# Nanobody substitutions against a PIG-L family deacetylase

The target was a PIG-L family deacetylase from the Terrabacteria group, possibly a single domain of it.

Target sequence: MSNRDDVVIEKWDSSKSGEGRVFAAVFAHSDDLAIFAGGTIMKLISEGYTGYFIKTTNDEMDSYDLSFAETIYRIAKETDDVVEYLKLNKLYSLDYKNHYLEHSQLTEIRHRLITLFRFLKVDTVITFDPWGHYEENPDHYITAHAVETASWTAGRQLDLPELKDMGLHPKFITRKYLVARGPQLVNRVVDISPVAAQKLECMKLHVTPMDNMYRTYLDLHPGAEITQDEFVESEFLQKADPVYGVDYVEKFHYIDETDSFSFMRNQQS

Starting nanobody, numbered sequentially along the chain: EVQLVESGGGVVQPGGSLRLSCVASRIIISIDMMAWYRQTPGNQRDWLATIIIGDDTNYADSVKGRFTVSRDNAKNTVYLQMNSLRPEDTALYYCRDVFDGYWGQGTLVTVSS

Predicted complex (target, then binder):
């Protein structure tokens, strides 16, 4: 249960408060980005952020029945379309095997992330919450743990100090938007109502994984009369709880190290 | 055993060009973060260029605009294209695996008239 009294409602503003700031959206699979944070990404970019997508896996199992090679090929092209649609600056794929990220060395993933964070001068991350509950997908929770450590160590002088002689200098990552599929601490919601339609358009670019999820849904619900478009909308763009006073939100466990940092994290409210 | 093999060094006149290659062996996990260095007698190795994931590159001021690093993943090879060579570019050139820190044995470049 959260120790915080209030949930902050992050609304759109027309200022360019993000000028000079850089976010990395670090997720396991191509469609994770739009599903969990598509609206928030559009908001941050509208505020002047430069944004990057770092994808930890190769997506090879995220189709219903295509071969692994065809799945990788189609999803790569669909991901390029999404990167263009969201106005992200670049995609970096680490290409670990889909569904098997826990087989990889966590320190290897962390080191690649630290290198990218320093090269890109990232100050903000959007990723999975390592403290989320009931996460069954190892790609999600391994990504979350790698980013947790990498975002902490990216700013530290004695972590990978040899990178300095290559022009890759320490930089602290101070803002963190953390998402989970299941229960998590929620202390910030982002109003995505102004871009709800655009989020759905972005989701439709993920042709292969949306087909996979829809057909899986039909396997579990024989006789369902829902179309794929209706399924995607009902699953991924639900009306927000009226308590927030806005129509659509994306929910986060949010940390700002410049504002709320404490070594005793769970004791602050 | 031998993890990185540089080649392509040789003798060239000032203003000339050379392309160095660095072939990574099977024990290198990935060539997605690689660097080039050079060394003159009696001095430490100097960093020249780095290539990271996504083909992004960074260069030392002394070689920027003259040297270009690139990668061919299918051949597990990283290249250093050196143009407008000067006598002061004479050195033993090394590639380095950034992740695990392996070094090659080096390839000699001599720039003389």
């Amino acid at each position: 249960m959260s120790n915080r009294d209030d949930v902050v409602i992050e609304k759109w503003d027309s200022s360019k408060s993000g000028e000079g700031r850089v976010f990395a959206a670090v997720f396991a699979h191509s469609d994770d980005l739009a599903i969990f944070a598509g609206g928030t990404i559009m908001k941050l970019i509208s505020e002047g952020y430069t944004g990057y997508f770092i994808k930890t896996t190769n997506d090879e199992m995220d189709s219903y029945d295509l071969s692994f090679a065809e799945t990788i090929y189609r999803i790569a092209k669909e991901t390029d379309d999404v990167v263009e649609y969201l106005k992200l600056n670049k995609l970096y794929s680490l290409d670990y095997k889909n569904h098997y990220l826990e087989h990889s060395q966590l320190t290897e993933i962390r080191h690649r992330l630290i290198t990218l964070f320093r090269f890109l001068k990232v100050d903000t991350v959007i990723t999975f919450d390592p403290w989320g509950h009931y996460e069954e997908n190892p790609d999600h929770y391994i990504t979350a743990h790698a980013v947790e450590t990498a975002s902490w160590t990216a700013g530290r002088q004695l972590d990978l100090p040899e990178l300095k002689d290559m022009g890759l200098h320490p930089k602290f990552i101070t803002r963190k938007y953390l998402v989970a599929r299941g229960p998590q601490l929620v202390n910030r919601v982002v109003d995505i109502s102004p871009v709800a339609a655009q989020k759905l358009e972005c989701m439709k670019l993920h042709v292969t994984p949306m087909d996979n999820m829809y057909r899986t849904y039909l396997d579990l619900h024989p006789g369902a009369e829902i179309t794929q478009d209706e399924f995607v909308e009902s699953e991924f763009l639900q009306k927000a709880d009226p308590v927030y006073g806005v129509d659509y939100v994306e929910k986060f466990h949010y940390i700002d190290e410049t504002d709320s940092f404490s070594f005793m994290r769970n004791q602050q409210s | 055993e031998v993890q990185l093999v540089e080649s392509g060094g040789g003798v060239v006149q000032p203003g000339g060009s050379l392309r160095l290659s660095c072939v990574a062996s099977r024990i290198i996990i990935s060539i997605d973060m690689m660097a080039w260095y050079r060394q003159t007698p009696g001095n430490q190795r100097d960093w020249l260029a780095t290539i990271i994931i996504g083909d992004d590159t960074n260069y030392a001021d002394s070689v920027k605009g003259r040297f270009t690093v690139s990668r061919d993943n299918a051949k597990n090879t990283v290249y250093l294209q050196m143009n407008s060579l000067r006598p002061e570019d004479t050195a033993l050139y090394y590639c380095r695996d950034v992740f695990d820190g392996y070094w090659g044995q080096g390839t000699l470049v001599t720039v003389s008239s």

All structures and binding effects here are model predictions, and experiments might show something different.

## S30N and V98L

We begin with two of the nanobody's loops. Ser30 in CDR1 only grazed the target's Arg112, while Val98 in CDR3 rested against the target's Met166. Together, S30N and V98L were computed to be strongly unfavorable, and no reliable binding pose emerged. The longer leucine may have crowded Met166, but the pair could not tell us which substitution was responsible.

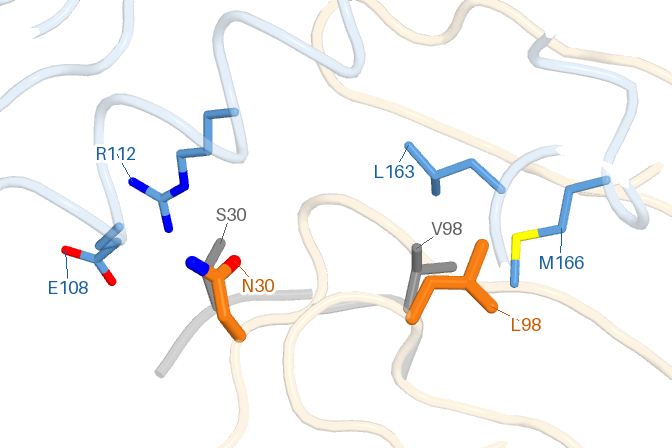
S30N and V98L near target Glu108, Arg112 and Met166, with old side chains in gray, new ones in orange and target residues in blue. The close-ups each come from a single predicted structure, whose polar contacts are dashed; the description keeps to bonds found in a majority of the models.

## I52F and G54Y

In CDR2, Ile52 lay against the target's Phe119, and the backbone of Gly54 hydrogen-bonded to target Lys90. With aromatic rings at both positions, the modelled interaction got much weaker. The mutant could not be placed with confidence, perhaps because a closely fitted loop had little room for so much bulk.

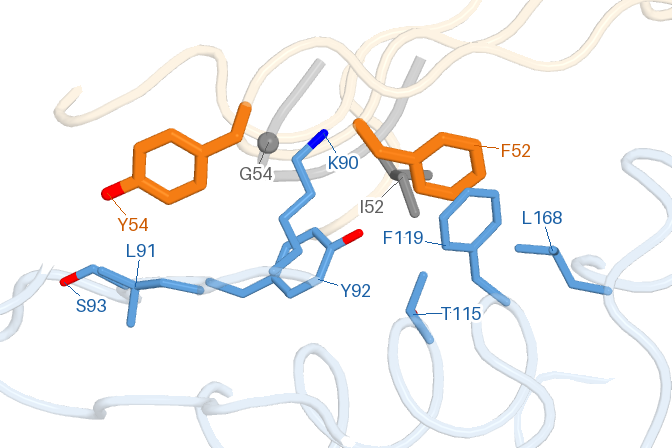
I52F and G54Y beside target Lys90, Tyr92 and Phe119.

## M33N and D56W

Met33 in CDR1 leaned on Arg112 and Thr115 of a target helix. Asp56 in CDR2 formed a salt bridge with the target's Lys90, hydrogen-bonded to Tyr92, and packed against Tyr92 and Phe119. Substituting asparagine and tryptophan was expected to reduce affinity sharply. No dependable pose remained, and either the lost hydrophobic side chain or the lost charge could have been the cause.

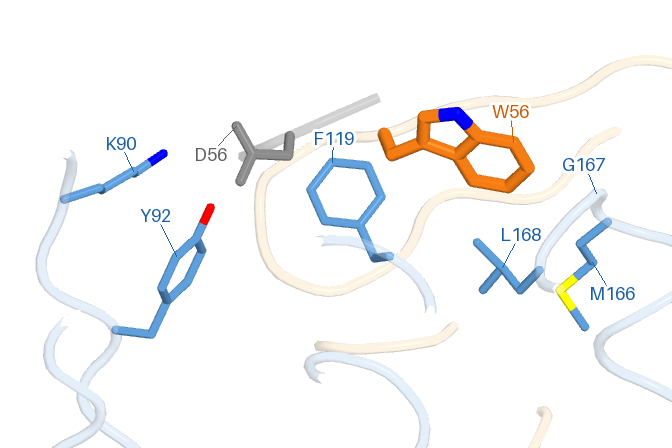
D56W with target Lys90, Tyr92 and Phe119.

## I52Y and I53Y

Next, tyrosines replaced two neighbors in CDR2: Ile52, which met the target's Phe119, and Ile53, which nestled against Tyr92, Arg112 and Leu116. This mutant was computed to be unfavorable.

The new Tyr52 reached target Thr115, Phe119 and Leu168. Tyr53 moved over to Ser93 and Leu94 and hydrogen-bonded to their backbone, while the nanobody's Met33 traded Arg112 for Met166. The new hydrogen bonds perhaps failed to repay the loss of Ile53's snug seat.

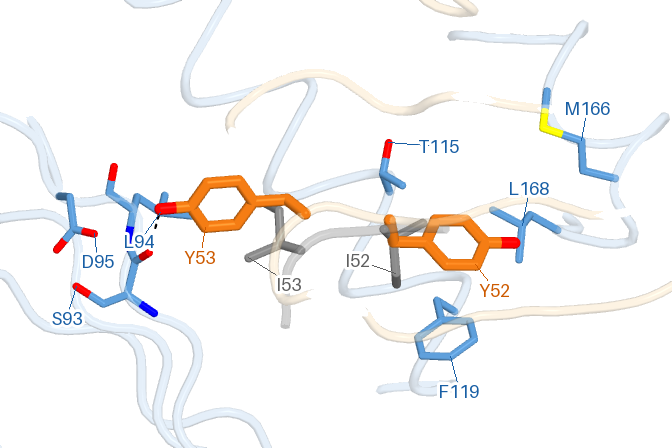
I52Y and I53Y among target Ser93, Leu94, Thr115, Phe119 and Leu168.

## D56R

Here a single substitution reversed the charge of Asp56, the partner of the target's Lys90 and Tyr92. The modelled interaction became far weaker, with no trustworthy pose. Arginine would put a positive charge beside Lys90 and remove the carboxylate that accepted Tyr92's hydrogen bond. Since nothing else was substituted, we can attribute this loss to position 56.

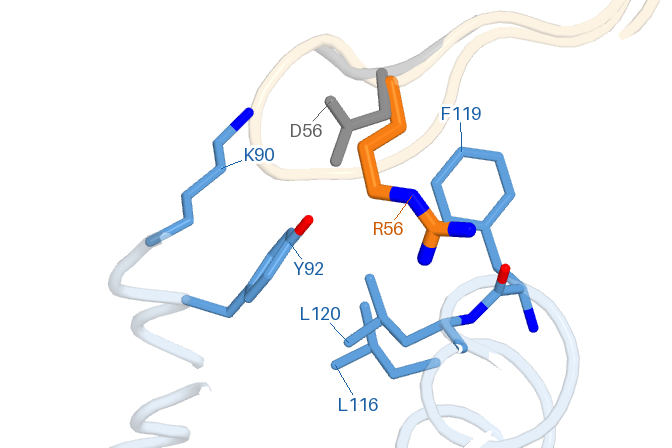
D56R near target Lys90, Tyr92 and Phe119.

## I52H and G54V

Now histidine replaced Ile52, next to the target's Phe119, and valine replaced Gly54, whose backbone bonded to Lys90. The pair was expected to reduce affinity greatly, and its placement on the target was uncertain. Histidine is more polar than isoleucine, and valine restricts the backbone far more than glycine does, so either might have disturbed CDR2.

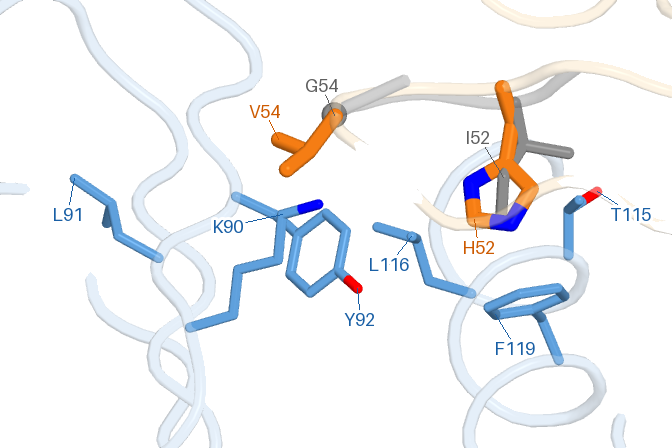
I52H and G54V with target Lys90, Tyr92 and Phe119.

## D32E and D56Y

Both of these aspartates formed salt bridges, Asp32 in CDR1 with target Arg112 and Asp56 with target Lys90. Changing them to glutamate and tyrosine was computed to be highly unfavorable, and gave no convincing complex. Glutamate kept its charge and tyrosine did not, so I would suspect position 56, although this mutant did not isolate it.

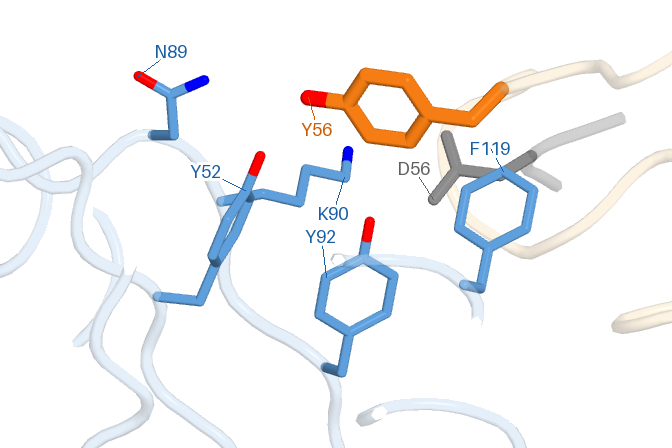
D56Y beside target Lys90, Tyr92 and Phe119.

## T50Q and F99W

Thr50 in CDR2 just brushed the target's Met166, and Phe99 in CDR3 sat on the helix at Glu108 and His111. When both were enlarged, the modelled interaction got weaker.

Gln50 packed against Met166, and Trp99 covered His111, Arg112 and Thr115 but left Glu108. The nanobody's Met33 also lost touch with Arg112. These contacts offered no clear explanation for the decline.

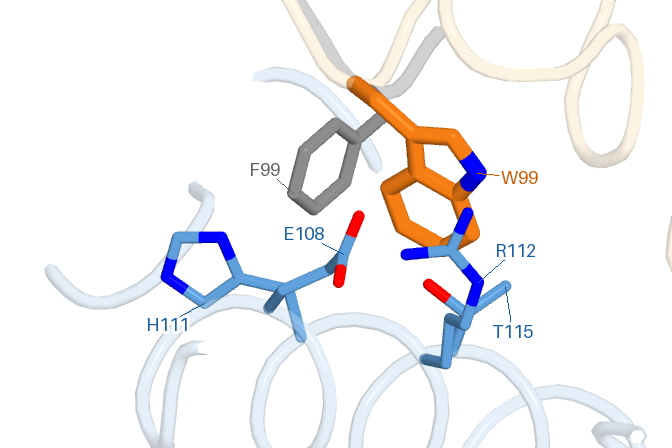
F99W against target Glu108, His111, Arg112 and Thr115.

## S30G and D56Q

This mutant removed the side chain of Ser30, at the fringe of target Arg112, and put glutamine in place of Asp56, which paired with Lys90 and Tyr92. A large reduction in affinity was expected, and no pose could be trusted. Glutamine can hydrogen-bond but cannot form a salt bridge, so polarity alone was probably not enough, though the added glycine may also have contributed.

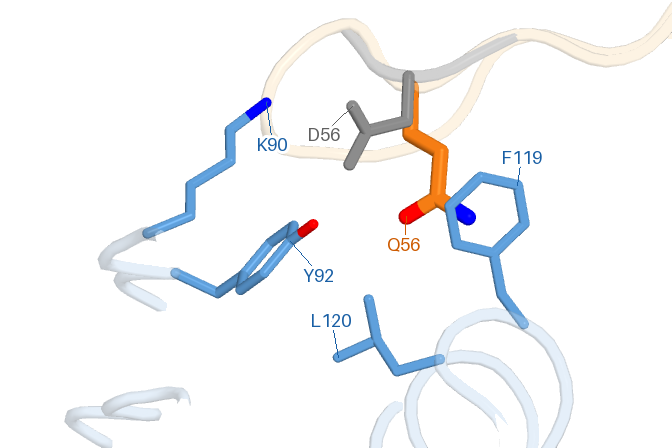
D56Q near target Lys90, Tyr92 and Phe119.

## S30N and I31R

In CDR1, Ser30 skimmed the target's Arg112, and Ile31 had no consistent contact at all. Changing them to asparagine and arginine was computed to be favorable, and this mutant replaced the starting design as the running best.

Arg31 formed a salt bridge with target Glu108, packed against Arg112 and hydrogen-bonded to it through the backbone. Asn30 still only skimmed Arg112. Elsewhere, Met33 shifted from Arg112 to Leu163, and Ile52 picked up Thr115. The new charge pair seemed the likeliest source of the gain, although the two substitutions came together.

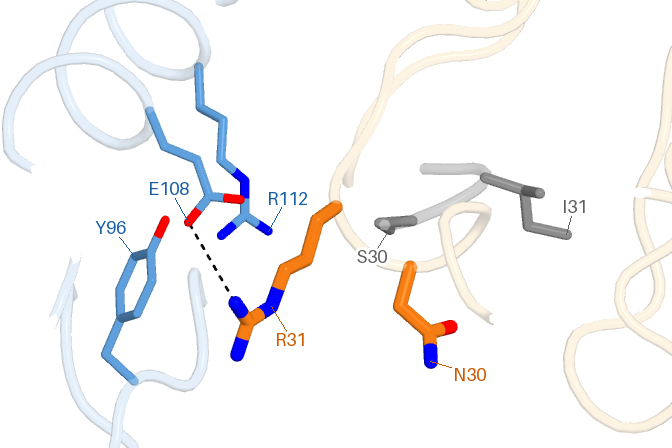
S30N and I31R with target Tyr96, Glu108 and Arg112.

## M33L and F99Y

In that running best, Met33 lay against the target's Leu163 and Leu168, and Phe99 against His111, Arg112 and Leu160. Substituting leucine and tyrosine was expected to enhance affinity, and both were carried forward.

Tyr99 kept the ring's packing and added hydrogen bonds to Thr115 and the backbone of His111. Leu33 touched Thr115 and Leu163 only lightly, while the nanobody's Thr50 settled against Met166. A hydroxyl finding partners without displacing its ring was a plausible reason, but Leu33 may have shared the credit.

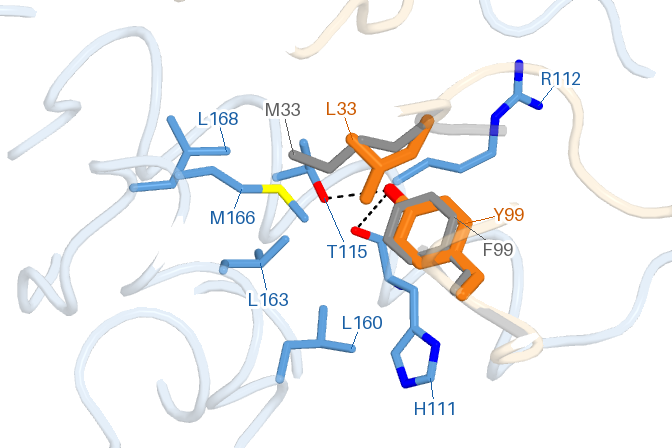
M33L and F99Y near target His111, Arg112, Thr115, Leu160 and Leu163.

## D32N

Asp32 in CDR1 packed against the target's Arg112 and formed a salt bridge with it. Asparagine has nearly the same shape without the charge. With this substitution the modelled interaction got stronger, giving us a new running best.

Asn32 made no lasting contact, but its neighbor Arg31 now packed against target Tyr96 and Glu108, despite lying near the like charge of Arg112. Releasing the salt bridge may have let CDR1 settle more comfortably. The lesson is that a salt bridge is not automatically worth keeping.

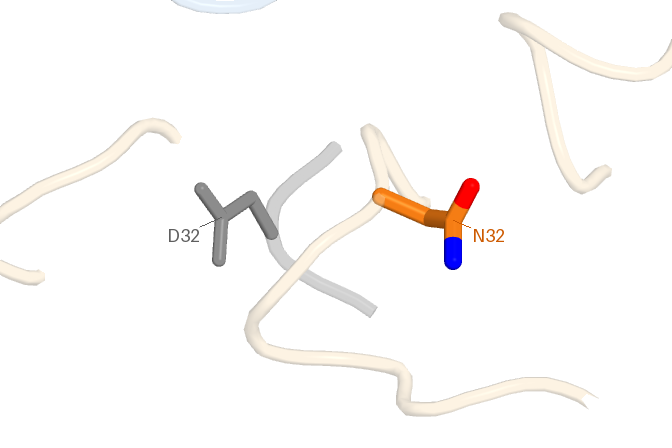
D32N in the nanobody, with no target residue close enough to be drawn.

## R31W

Tryptophan then replaced Arg31, which lay along the target's Tyr96 and Glu108 and formed a salt bridge with the latter, close to the positive Arg112. The substitution was computed to be unfavorable, so arginine stayed.

Trp31 packed against Asp95 and made a backbone hydrogen bond to Arg112, but the salt bridge was gone. Asn30 lost its own backbone bond to Arg112, and framework Tyr37 let go of target Asp165. This suggested that pairing with Glu108 was worth more than added bulk.

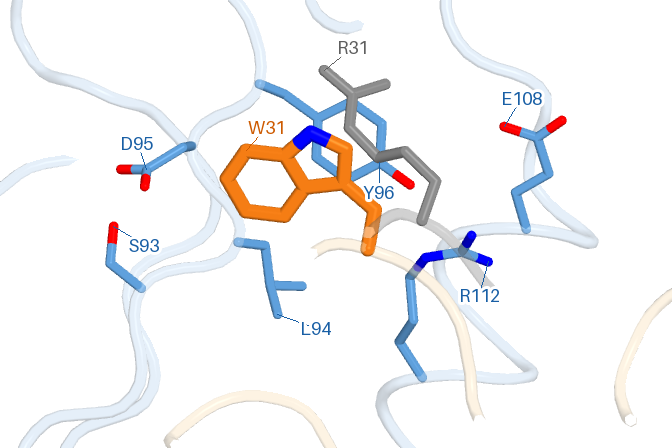
R31W among target Asp95, Tyr96, Glu108 and Arg112.

## R96H

At the base of CDR3, Arg96 formed a salt bridge with the target's Asp165. Histidine in its place left the expected affinity essentially unchanged, and the running best kept its arginine.

His96 hydrogen-bonded to target Glu162 instead. The nanobody's Tyr37 followed, exchanging Asp165 for a hydrogen bond to Glu162 and packing against Met166. This acidic patch apparently offered alternative arrangements of similar value.

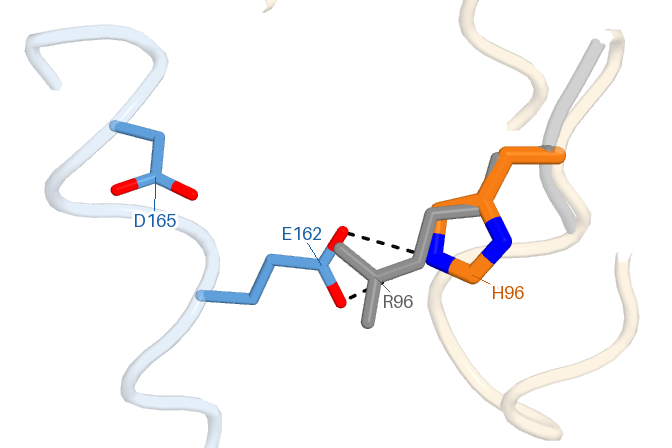
R96H beside target Glu162 and Asp165.

## L33I and D56T

By this point Leu33 rested on the target's Thr115, and Asp56 still engaged Lys90, Tyr92 and Phe119. With isoleucine and threonine substituted, the modelled interaction weakened greatly.

This time there was a pose to inspect. Ile33 preserved the Thr115 contact, and Thr56 still met Phe119, but the Lys90 salt bridge and Tyr92 hydrogen bond had vanished. That pointed toward the missing carboxylate, in keeping with the earlier mutants at position 56.

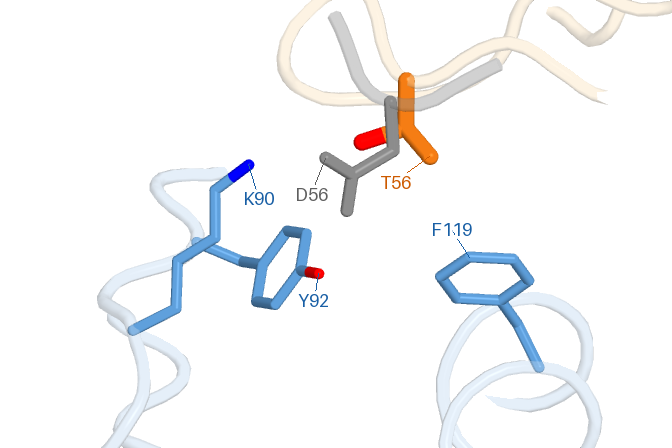
D56T with target Lys90, Tyr92 and Phe119.

## G54F

Gly54, whose backbone hydrogen-bonded to the target's Lys90, was now changed on its own. Phenylalanine there was expected to reduce affinity.

The ring merely brushed target Ser93 and Asp95, and the Lys90 bond disappeared. Ile53 lost its packing on Arg112, and farther away, Arg96 lost its salt bridge and Tyr37 its packing with target Asp165. Glycine probably allowed a loop shape that larger residues did not, which would also fit the mutants with tyrosine and valine here.

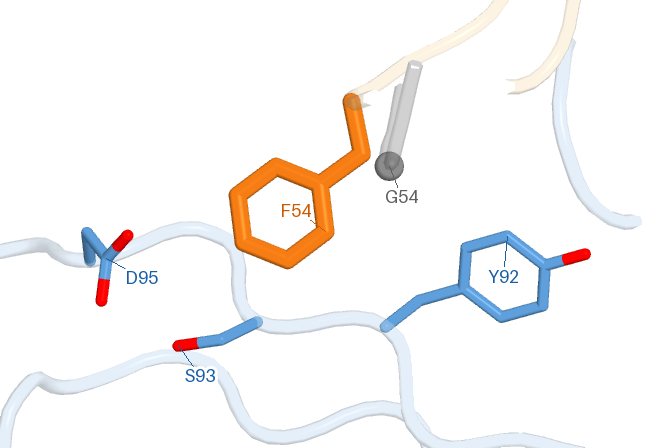
G54F near target Tyr92, Ser93 and Asp95.

## A35W and D56F

Ala35, at the end of CDR1, had only a glancing contact with the target's Met166, while Asp56 held Lys90 and Tyr92 and lay against Phe119. Introducing tryptophan and phenylalanine was computed to be very unfavorable, and no credible pose was found. Phenylalanine could replace neither polar bond, and tryptophan may also have been too large for alanine's space.

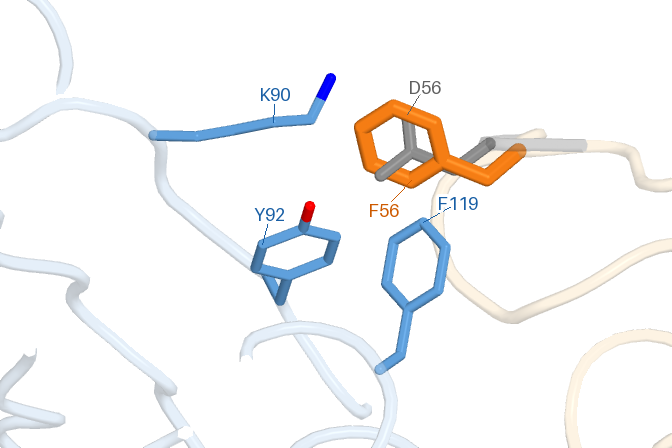
D56F beside target Lys90, Tyr92 and Phe119.

## The resulting nanobody

The best design overall carried S30N, I31R, D32N, M33L and F99Y. Its modelled interaction was much stronger than that of the start, and its interface was predicted with confidence.

Its sequence: EVQLVESGGGVVQPGGSLRLSCVASRIIINRNLMAWYRQTPGNQRDWLATIIIGDDTNYADSVKGRFTVSRDNAKNTVYLQMNSLRPEDTALYYCRDVYDGYWGQGTLVTVSS

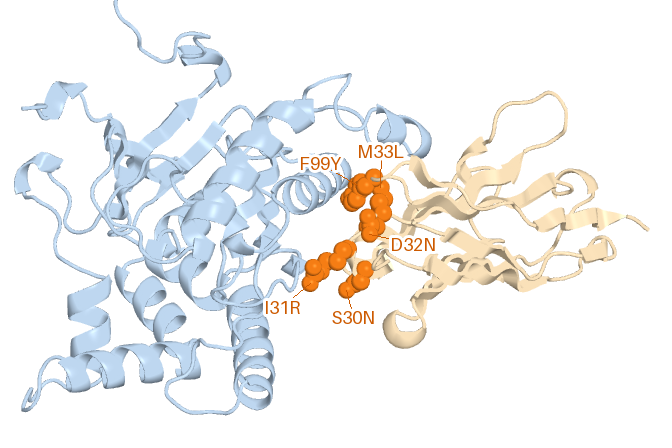
The whole final complex, with the target in pale blue, the nanobody in pale orange and the side chains that differ from the start as orange spheres.

## What this target wants from a binder

So what should we take away? In CDR2, the predictions favored an aspartate at position 56, facing the target's Lys90 and Tyr92. Every mutant that replaced it fared far worse, although only D56R did so in isolation. They also favored glycine at 54, with isoleucines at 52 and 53 against the hydrophobic surface of target Phe119, Leu116 and Tyr92.

Along the target helix running from Glu108 to Thr115, the predictions favored arginine at binder position 31 to pair with Glu108, and neutral asparagine over aspartate at 32. Tyrosine at 99, which combined packing with hydrogen bonds, was favored together with leucine at 33.

Around target Met166, the best design used Trp47, Thr50 and Val98 for packing and Asn58 for a hydrogen bond to the target's backbone. Its Tyr37 and Arg96 engaged the neighboring Asp165, and histidine at 96 was computed to serve about equally well.

What the predictions argued against was removing the charge at 56 or 31, crowding CDR2, and adding large rings just to touch more surface. They favored modest substitutions that gave a polar group a partner while preserving the existing fit.